Substitutions in a nanobody designed against a phytocyanin domain-containing protein

The target is a phytocyanin domain-containing protein from Hypocreales.

Target sequence: MLFTSLVAATLLSAAQAIDVQVVYVGWNPANNATGSQFWPSSLKAEPGSMVQFQFWTGNHTVTQSSFDKPCTPLEATPGAGNSSAPTPGINSGYQPVDESMPDGELPTYTVWVNDTKPLWFYCAQGTHCQGGMAMVINAE

Starting nanobody, numbered sequentially along the chain: QVQLQESGGGLVQAGGSLRLSCAASGSISSIAAMGWYRQAPGKQREFVAISVRSIKKYAGSVKGRFTISRDNAKNTVYLQMNSLEPEDTAVYYCNVVYDDDQYWGQGTQVTVSA

Here is the predicted structure of the unmutated complex.
Amino acid sequence: MLFTSLVAATLLSAAQAIDVQVVYVGWNPANNATGSQFWPSSLKAEPGSMVQFQFWTGNHTVTQSSFDKPCTPLEATPGAGNSSAPTPGINSGYQPVDESMPDGELPTYTVWVNDTKPLWFYCAQGTHCQGGMAMVINAE
Amino acid sequence: QVQLQESGGGLVQAGGSLRLSCAASGSISSIAAMGWYRQAPGKQREFVAISVRSIKKYAGSVKGRFTISRDNAKNTVYLQMNSLEPEDTAVYYCNVVYDDDQYWGQGTQVTVSA
Repeated sequence: MLFTSLVAATLLSAAQAIDVQVVYVGWNPANNATGSQFWPSSLKAEPGSMVQFQFWTGNHTVTQSSFDKPCTPLEATPGAGNSSAPTPGINSGYQPVDESMPDGELPTYTVWVNDTKPLWFYCAQGTHCQGGMAMVINAE
Repeated sequence: QVQLQESGGGLVQAGGSLRLSCAASGSISSIAAMGWYRQAPGKQREFVAISVRSIKKYAGSVKGRFTISRDNAKNTVYLQMNSLEPEDTAVYYCNVVYDDDQYWGQGTQVTVSA
């Protein structure tokens, strides 16, 4: 008595999870629009990946905020335990770009994505945030 | 939909040169940005070089050794890699910005022996 065995061959395609996603700061390369912006301004990123911000023009920051206070830097979270230092919010500092150098170095700032919770960012320069210079990773 | 194919990787001695190519295909009219990234075993993928319109930018570790160029008629970006070092060993990936989206290639291996 011969039974034909159904072998379910699960093809584990090598999951080529892109572990970097790129955000342009101060330029939208898709439509060649310069100005105070992040492009893309909204993206999804898996935990264990990273988002690289590339600074193309002007002088900008990547500064973390809360959803409820979109142009205010996220307050440092007090450390747990007796000796823990406060955990500051994400902040690249100001990244001025020397636009006179045609083959110059590209300033970057990398954010690690540790879970699926939303991360809100804005540019702290002048009134850029009030003018709409903000972005989100993993919006609800 | 954009499809990317990298080529030109291989094994080379330290001090040698390689030229990578990445051709974009599909229903495409104009590509805003084309660039190169690399990932060594056990490391994060890192920026190498990018061409956006007429502007070219490089990572500090490759500036002066690597040159990015593109042929817009062929939707192809090139990376000329000179004075290669063992630390340049990685899989090199092409990234393209087109039509409000980003696309990645499958990568080409570059191995630099001492």

All structures here are computed models, so every effect on binding is a prediction and not a measurement.

The first design changes the nanobody's Arg53 to Lys and Ile55 to Val in CDR2, and Val97 to Glu in CDR3. Predicted binding is sharply reduced, and no reliable complex emerges. Arg53 normally hydrogen-bonds to the backbone of target Pro29, Ile55 only grazes the target, and Val97 rests against target Tyr24, Ala30 and Trp39. A carboxylate may suit that largely nonpolar patch poorly, although the three effects cannot be separated.

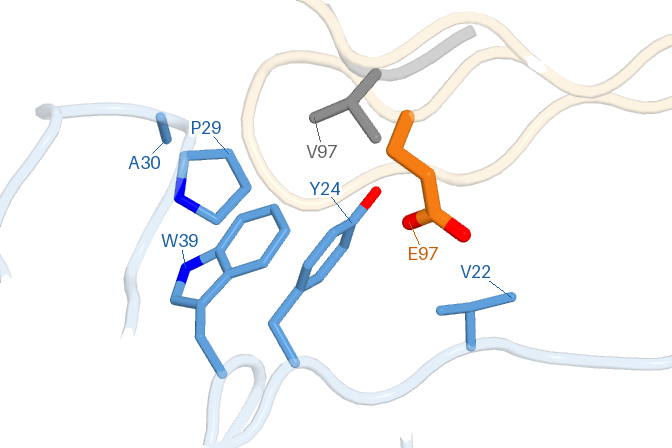
Val97 to Glu near target Tyr24, Ala30 and Trp39, with the old side chain gray, the new one orange and target residues blue. The close-ups each come from a single predicted structure, whose polar contacts are dashed; the description keeps to bonds found in a majority of the models.

With Tyr98 to Asp and Gln102 to Asp, both in CDR3, the modelled interaction gets much weaker and the binding position becomes uncertain. Tyr98 has no lasting contact to lose, but Gln102 hydrogen-bonds to the backbone of target Val22 and lies against Trp39. Aspartate is shorter and cannot donate a hydrogen bond, so it probably cannot replace that glutamine.

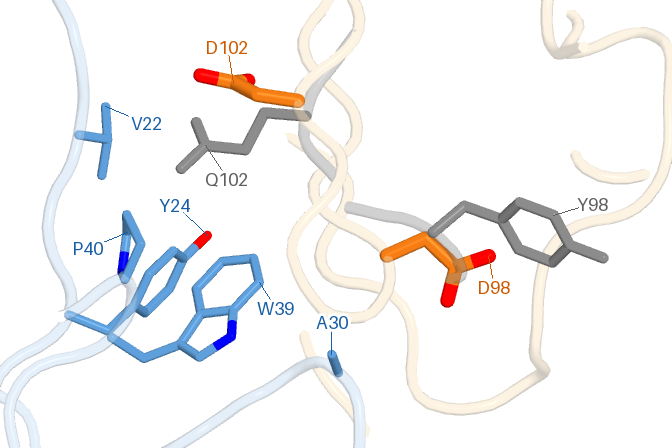
Gln102 to Asp and Tyr98 to Asp, overlaid on the earlier pose, with target Val22, Tyr24 and Trp39.

Combining Ala32 to Asp in CDR1 with Lys57 to Leu in CDR2 is predicted to diminish binding greatly, leaving no dependable pose. Ala32 sits at the edge of target Pro29 and Ala30. Lys57 stretches along target Trp56, Gly104 and Leu106 and hydrogen-bonds to the backbone of Met101. Leucine offers nonpolar surface but lacks the reach and amino group for that bond, which may explain part of the loss.

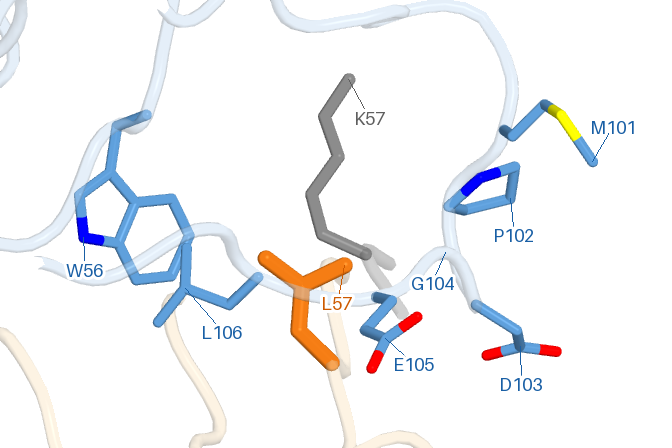
Lys57 to Leu beside target Trp56, Met101, Gly104 and Leu106.

A design carrying Ile50 to Trp, Ile55 to Tyr and Lys57 to Leu, all in CDR2, is expected to be a far weaker binder. It too cannot be placed with confidence. Ile50 already fits against target Tyr24 and Trp56, where an indole ring could cause crowding. The lysine's hydrogen bond is again impossible, so the added aromatic bulk cannot be blamed on its own.

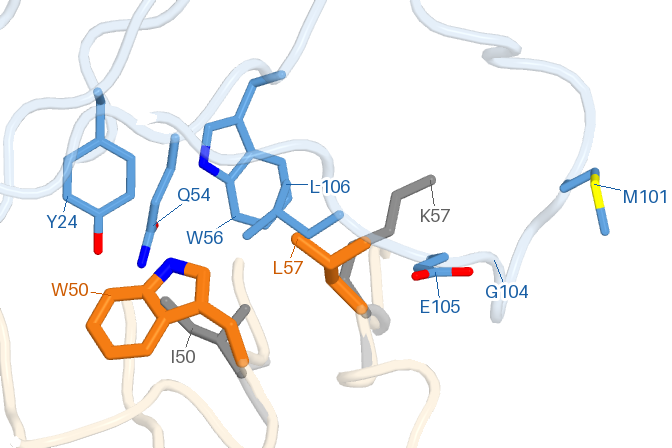
Lys57 to Leu and Ile50 to Trp, superimposed on the earlier pose, with target Tyr24, Trp56 and Leu106.

For Ser29 to Phe in CDR1, Val52 to Leu in CDR2 and Val97 to Arg, predicted binding is much weaker, with no settled arrangement of the two proteins. Ser29 has no consistent contact, whereas Val52 leans on target Trp27 and Trp56. Leucine preserves that nonpolar character, but arginine brings a long, charged chain to the compact site by target Tyr24 and Trp39, making it a plausible cause.

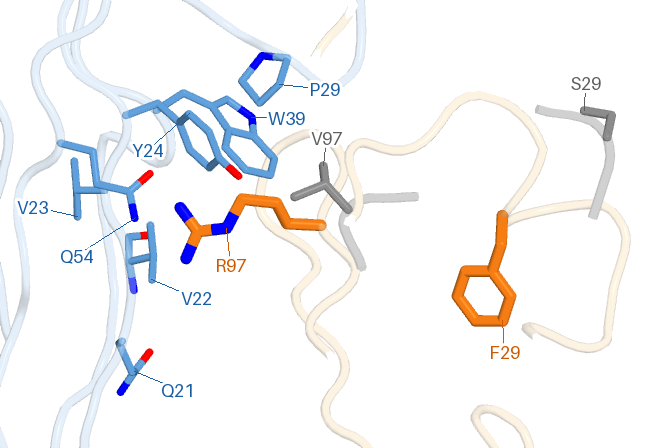
Val97 to Arg and Ser29 to Phe, overlaid on the earlier pose, with target Tyr24, Pro29 and Trp39.

Changing Val52 to Tyr together with Val97 to Ser is predicted to diminish binding severely. No trustworthy pose remains to show why. Tyrosine may be too large for the space beside target Trp27 and Trp56, while serine offers less nonpolar surface to target Tyr24 and Trp39.

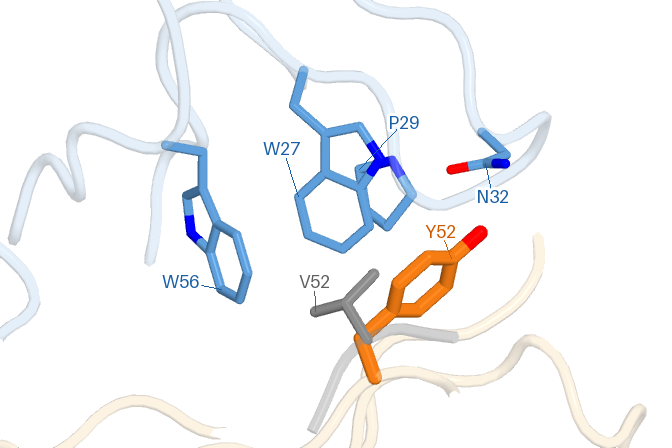
Val52 to Tyr near target Trp27, Pro29 and Trp56.

When Tyr58 to Met in CDR2 accompanies Gln102 to Phe, the modelled interaction gets considerably weaker. Met58 keeps the main-chain hydrogen bonds to target Gly104 and Leu106. Phe102 settles against target Val22 and Pro40, but gives up the glutamine's bond to the Val22 backbone and its contact with Trp39. The nanobody's Asp100 also loses its hydrogen bond to Trp39. Despite small gains around target Pro29 and Ala30, nonpolar contact seems a poor exchange for these polar links.

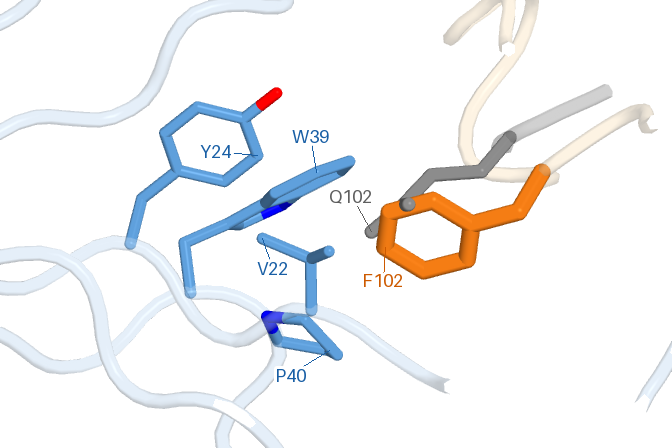
Gln102 to Phe among target Val22, Tyr24, Trp39 and Pro40.

Ala32 to Phe, paired with Asp100 to Trp in CDR3, gives a design that is expected to be a weaker binder. Phe32 only brushes target Pro29, so its size gains little. Trp100 lies against target Trp39 but lacks the aspartate's hydrogen bond, presumably made to the indole NH. The two rings apparently do not make up for that loss.

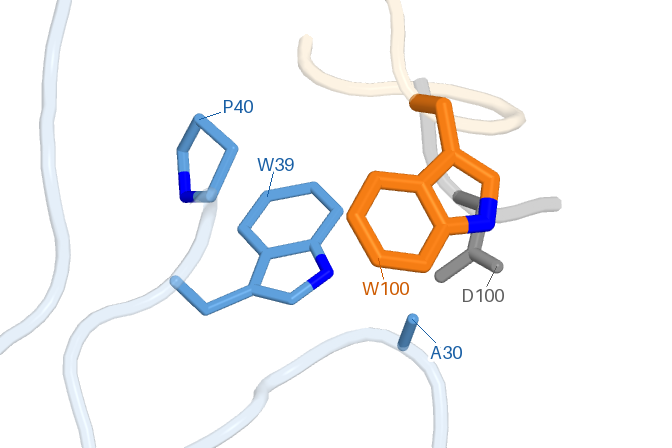
Asp100 to Trp with target Ala30, Trp39 and Pro40.

After Ser30 to Arg in CDR1, Val52 to Ile and Val97 to Asp, predicted binding is essentially unchanged. The nanobody, however, adopts a different pose. Arg30 now meets target Asp98, and Ile52 adds target Thr57 to the two tryptophans that valine touches. Asp97 leaves the aromatic patch and hydrogen-bonds to target Thr34 and the backbone of Gly35. The charge is thus accommodated with new, polar partners, which says little for its fit at the original site. The starting sequence remains the working design.

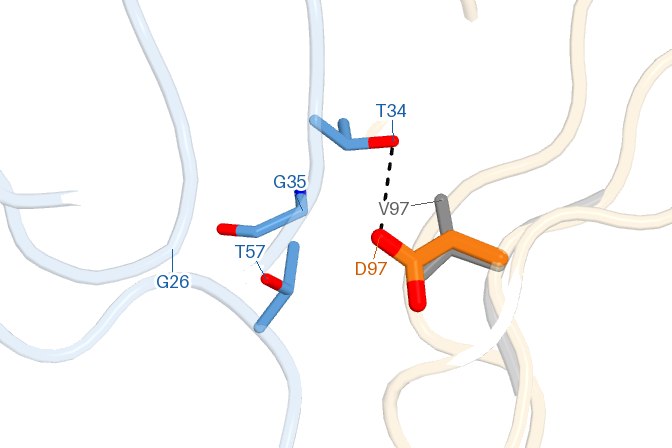
Val97 to Asp near target Thr34 and Gly35, with the old binder laid onto the new pose.

The combination of Ile55 to Val and Tyr58 to Lys is predicted to boost binding. Where isoleucine makes only glancing contact, the smaller Val55 nestles against target Trp27 and Trp56. Lys58 keeps the main-chain bond to target Gly104, though the one to Leu106 is not seen in this model, and the nanobody's Val97 gains contact with target Pro29. A closer fit at 55 may help, as may a positive charge near the target's acidic loop around Asp103, although no salt bridge appears. Neither substitution can take sole credit, and both enter the working design.

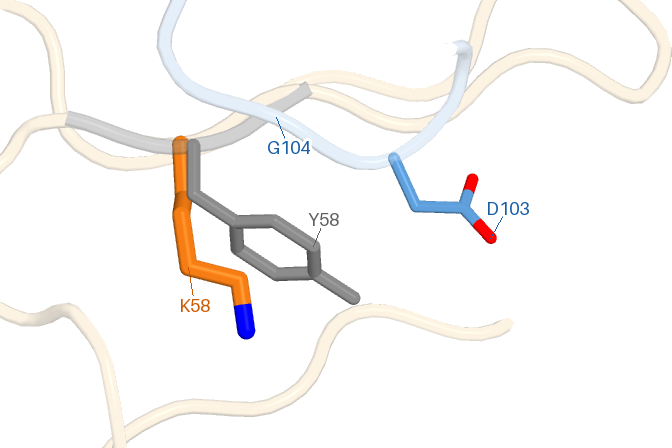
Tyr58 to Lys beside target Asp103 and Gly104.

Adding Ala32 to Leu, Ile50 to Thr and Asp100 to Asn leaves predicted binding about the same. Leu32 extends beyond target Pro29 to Ala30 and Trp39. Thr50 retains target Trp56 but loses Tyr24, which the nanobody's Val52 picks up, and Asn100 touches target Trp39 without a hydrogen bond. Gains and losses here and elsewhere appear to cancel, and the substitutions are not kept.

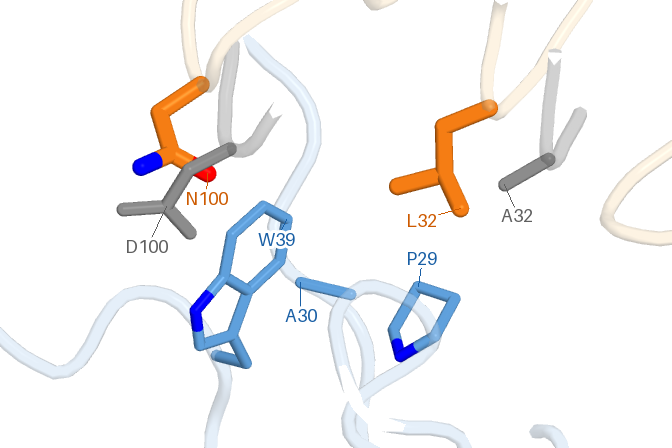
Ala32 to Leu and Asp100 to Asn with target Pro29, Ala30 and Trp39.

With Val52 to Leu and, in CDR3, Asp99 to Tyr, predicted binding is greatly reduced, and the model yields no convincing complex. In the working design, Val52 lies against target Trp27 and Trp56, and Asp99 has no steady partner. These contacts do not explain so large an effect, since leucine is only a little larger than valine and just as nonpolar.

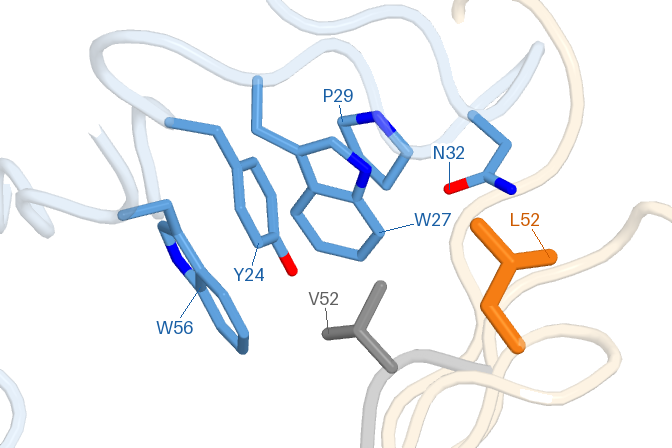
Val52 to Leu among target Tyr24, Trp27, Pro29 and Trp56.

A design with Ile50 to Arg, Asp100 to Asn and Asp101 to Lys is expected to be a much weaker binder, and its pose is unresolved. Asp101 hardly reaches target Trp39, and Asn100 is tolerated in an earlier combination. Arg50 is the likelier problem, placing a bulky charged group where isoleucine contacts target Tyr24 and Trp56, although the loss of negative charge from CDR3 could contribute.

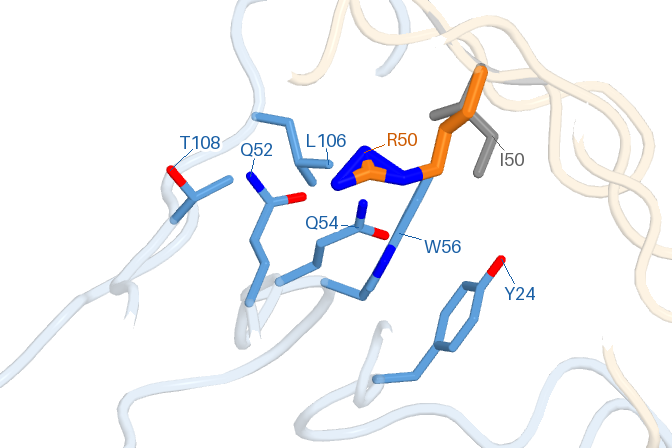
Ile50 to Arg, overlaid on the earlier pose, with target Tyr24, Gln54 and Trp56.

When Ala32 to Ser joins Val52 to Leu and Asp99 to Tyr, the modelled interaction gets stronger. Ser32 keeps alanine's contact with target Pro29 and adds a hydrogen bond to its backbone. Leu52 spans target Tyr24 and Pro29 as well as Trp27 and Trp56, while Tyr99 just skims Ala30. The nanobody's Val97 and Asp100 lose some contact with target Ala30 and Trp39, respectively. Because the same design without serine is predicted to be far weaker, Ser32 makes the difference in this background, perhaps by steadying a pose in which leucine fits. Its effect without the other two is untested. All three are carried into the working design.

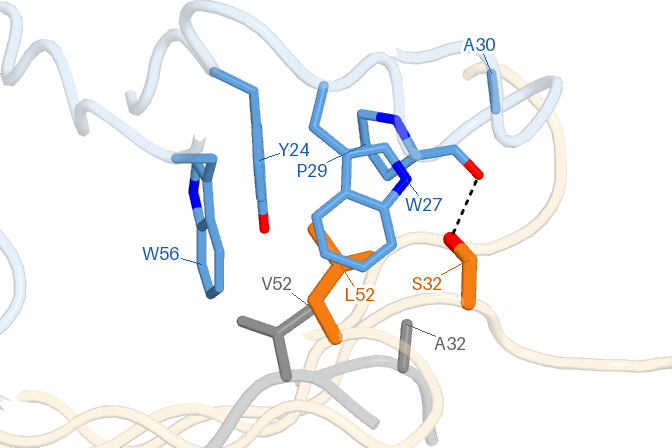
Val52 to Leu and Ala32 to Ser with target Tyr24, Trp27, Pro29 and Trp56.

Changing Ile50 to Val and Leu52 to Gly is predicted to diminish binding markedly. Val50 holds target Trp56 but no longer reaches Tyr24, and Gly52 retains only a faint contact with Trp27. The nanobody's Val55 also loses target Trp27, and its Asp100 loses the hydrogen bond to Trp39. Shrinking both side chains probably leaves the aromatic surface poorly covered, and glycine may loosen the loop.

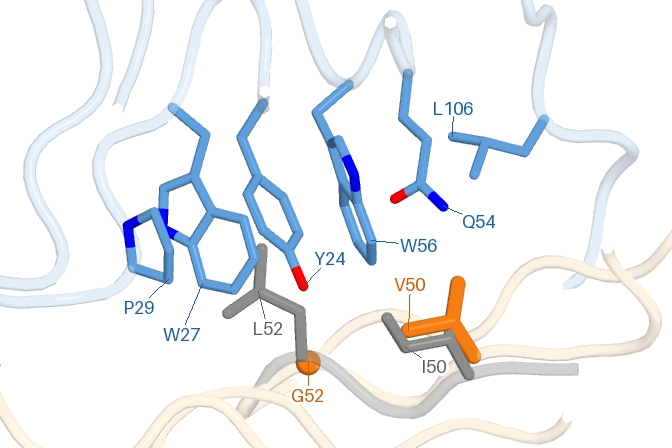
Leu52 to Gly and Ile50 to Val with target Tyr24, Trp27, Pro29 and Trp56.

The best design overall therefore carries Ala32 to Ser, Val52 to Leu, Ile55 to Val, Tyr58 to Lys and Asp99 to Tyr. Its predicted binding is far stronger than that of the starting nanobody, and its interface is modelled with confidence.

Final sequence: QVQLQESGGGLVQAGGSLRLSCAASGSISSISAMGWYRQAPGKQREFVAISLRSVKKKAGSVKGRFTISRDNAKNTVYLQMNSLEPEDTAVYYCNVVYYDDQYWGQGTQVTVSA

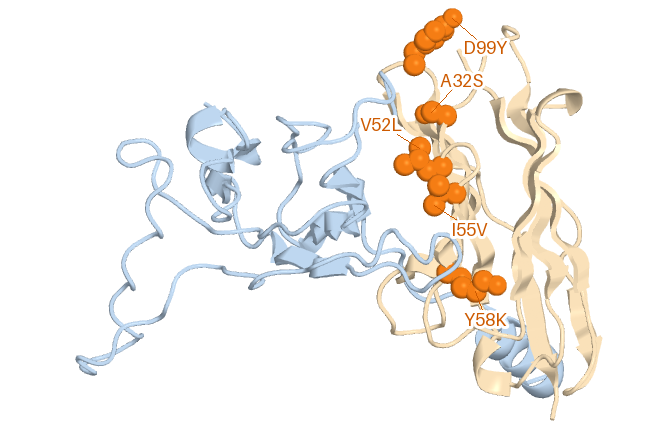
The final complex, with the target pale blue, the binder pale orange and side chains that differ from the start as orange spheres.

The predictions favor a binder that covers target Tyr24, Trp27, Pro29, Trp39 and Trp56 with moderately sized aliphatic side chains: Ile50, Val55, Val97 and Leu52, the last in company with Ser32. Around this core, they favor polar groups that reach the target's backbone, with Ser32 and Arg53 bonding to Pro29, Lys57 to Met101 and Gln102 to Val22. The binder's Asp100 bonds to target Trp39, though its loss can apparently be offset. Position 58 binds target Gly104 and Leu106 through its main chain, with lysine in the best design. Framework residues Tyr37, Gln44, Arg45 and Phe47 complete the interface but are never varied.

Since substitutions come in groups, the warnings are tentative. The predictions disfavor aromatic or charged bulk at binder position 50, tyrosine or glycine at 52, polar replacements at 97 if the pose is to be kept, and loss of the hydrogen-bonding side chains at 57 and 102.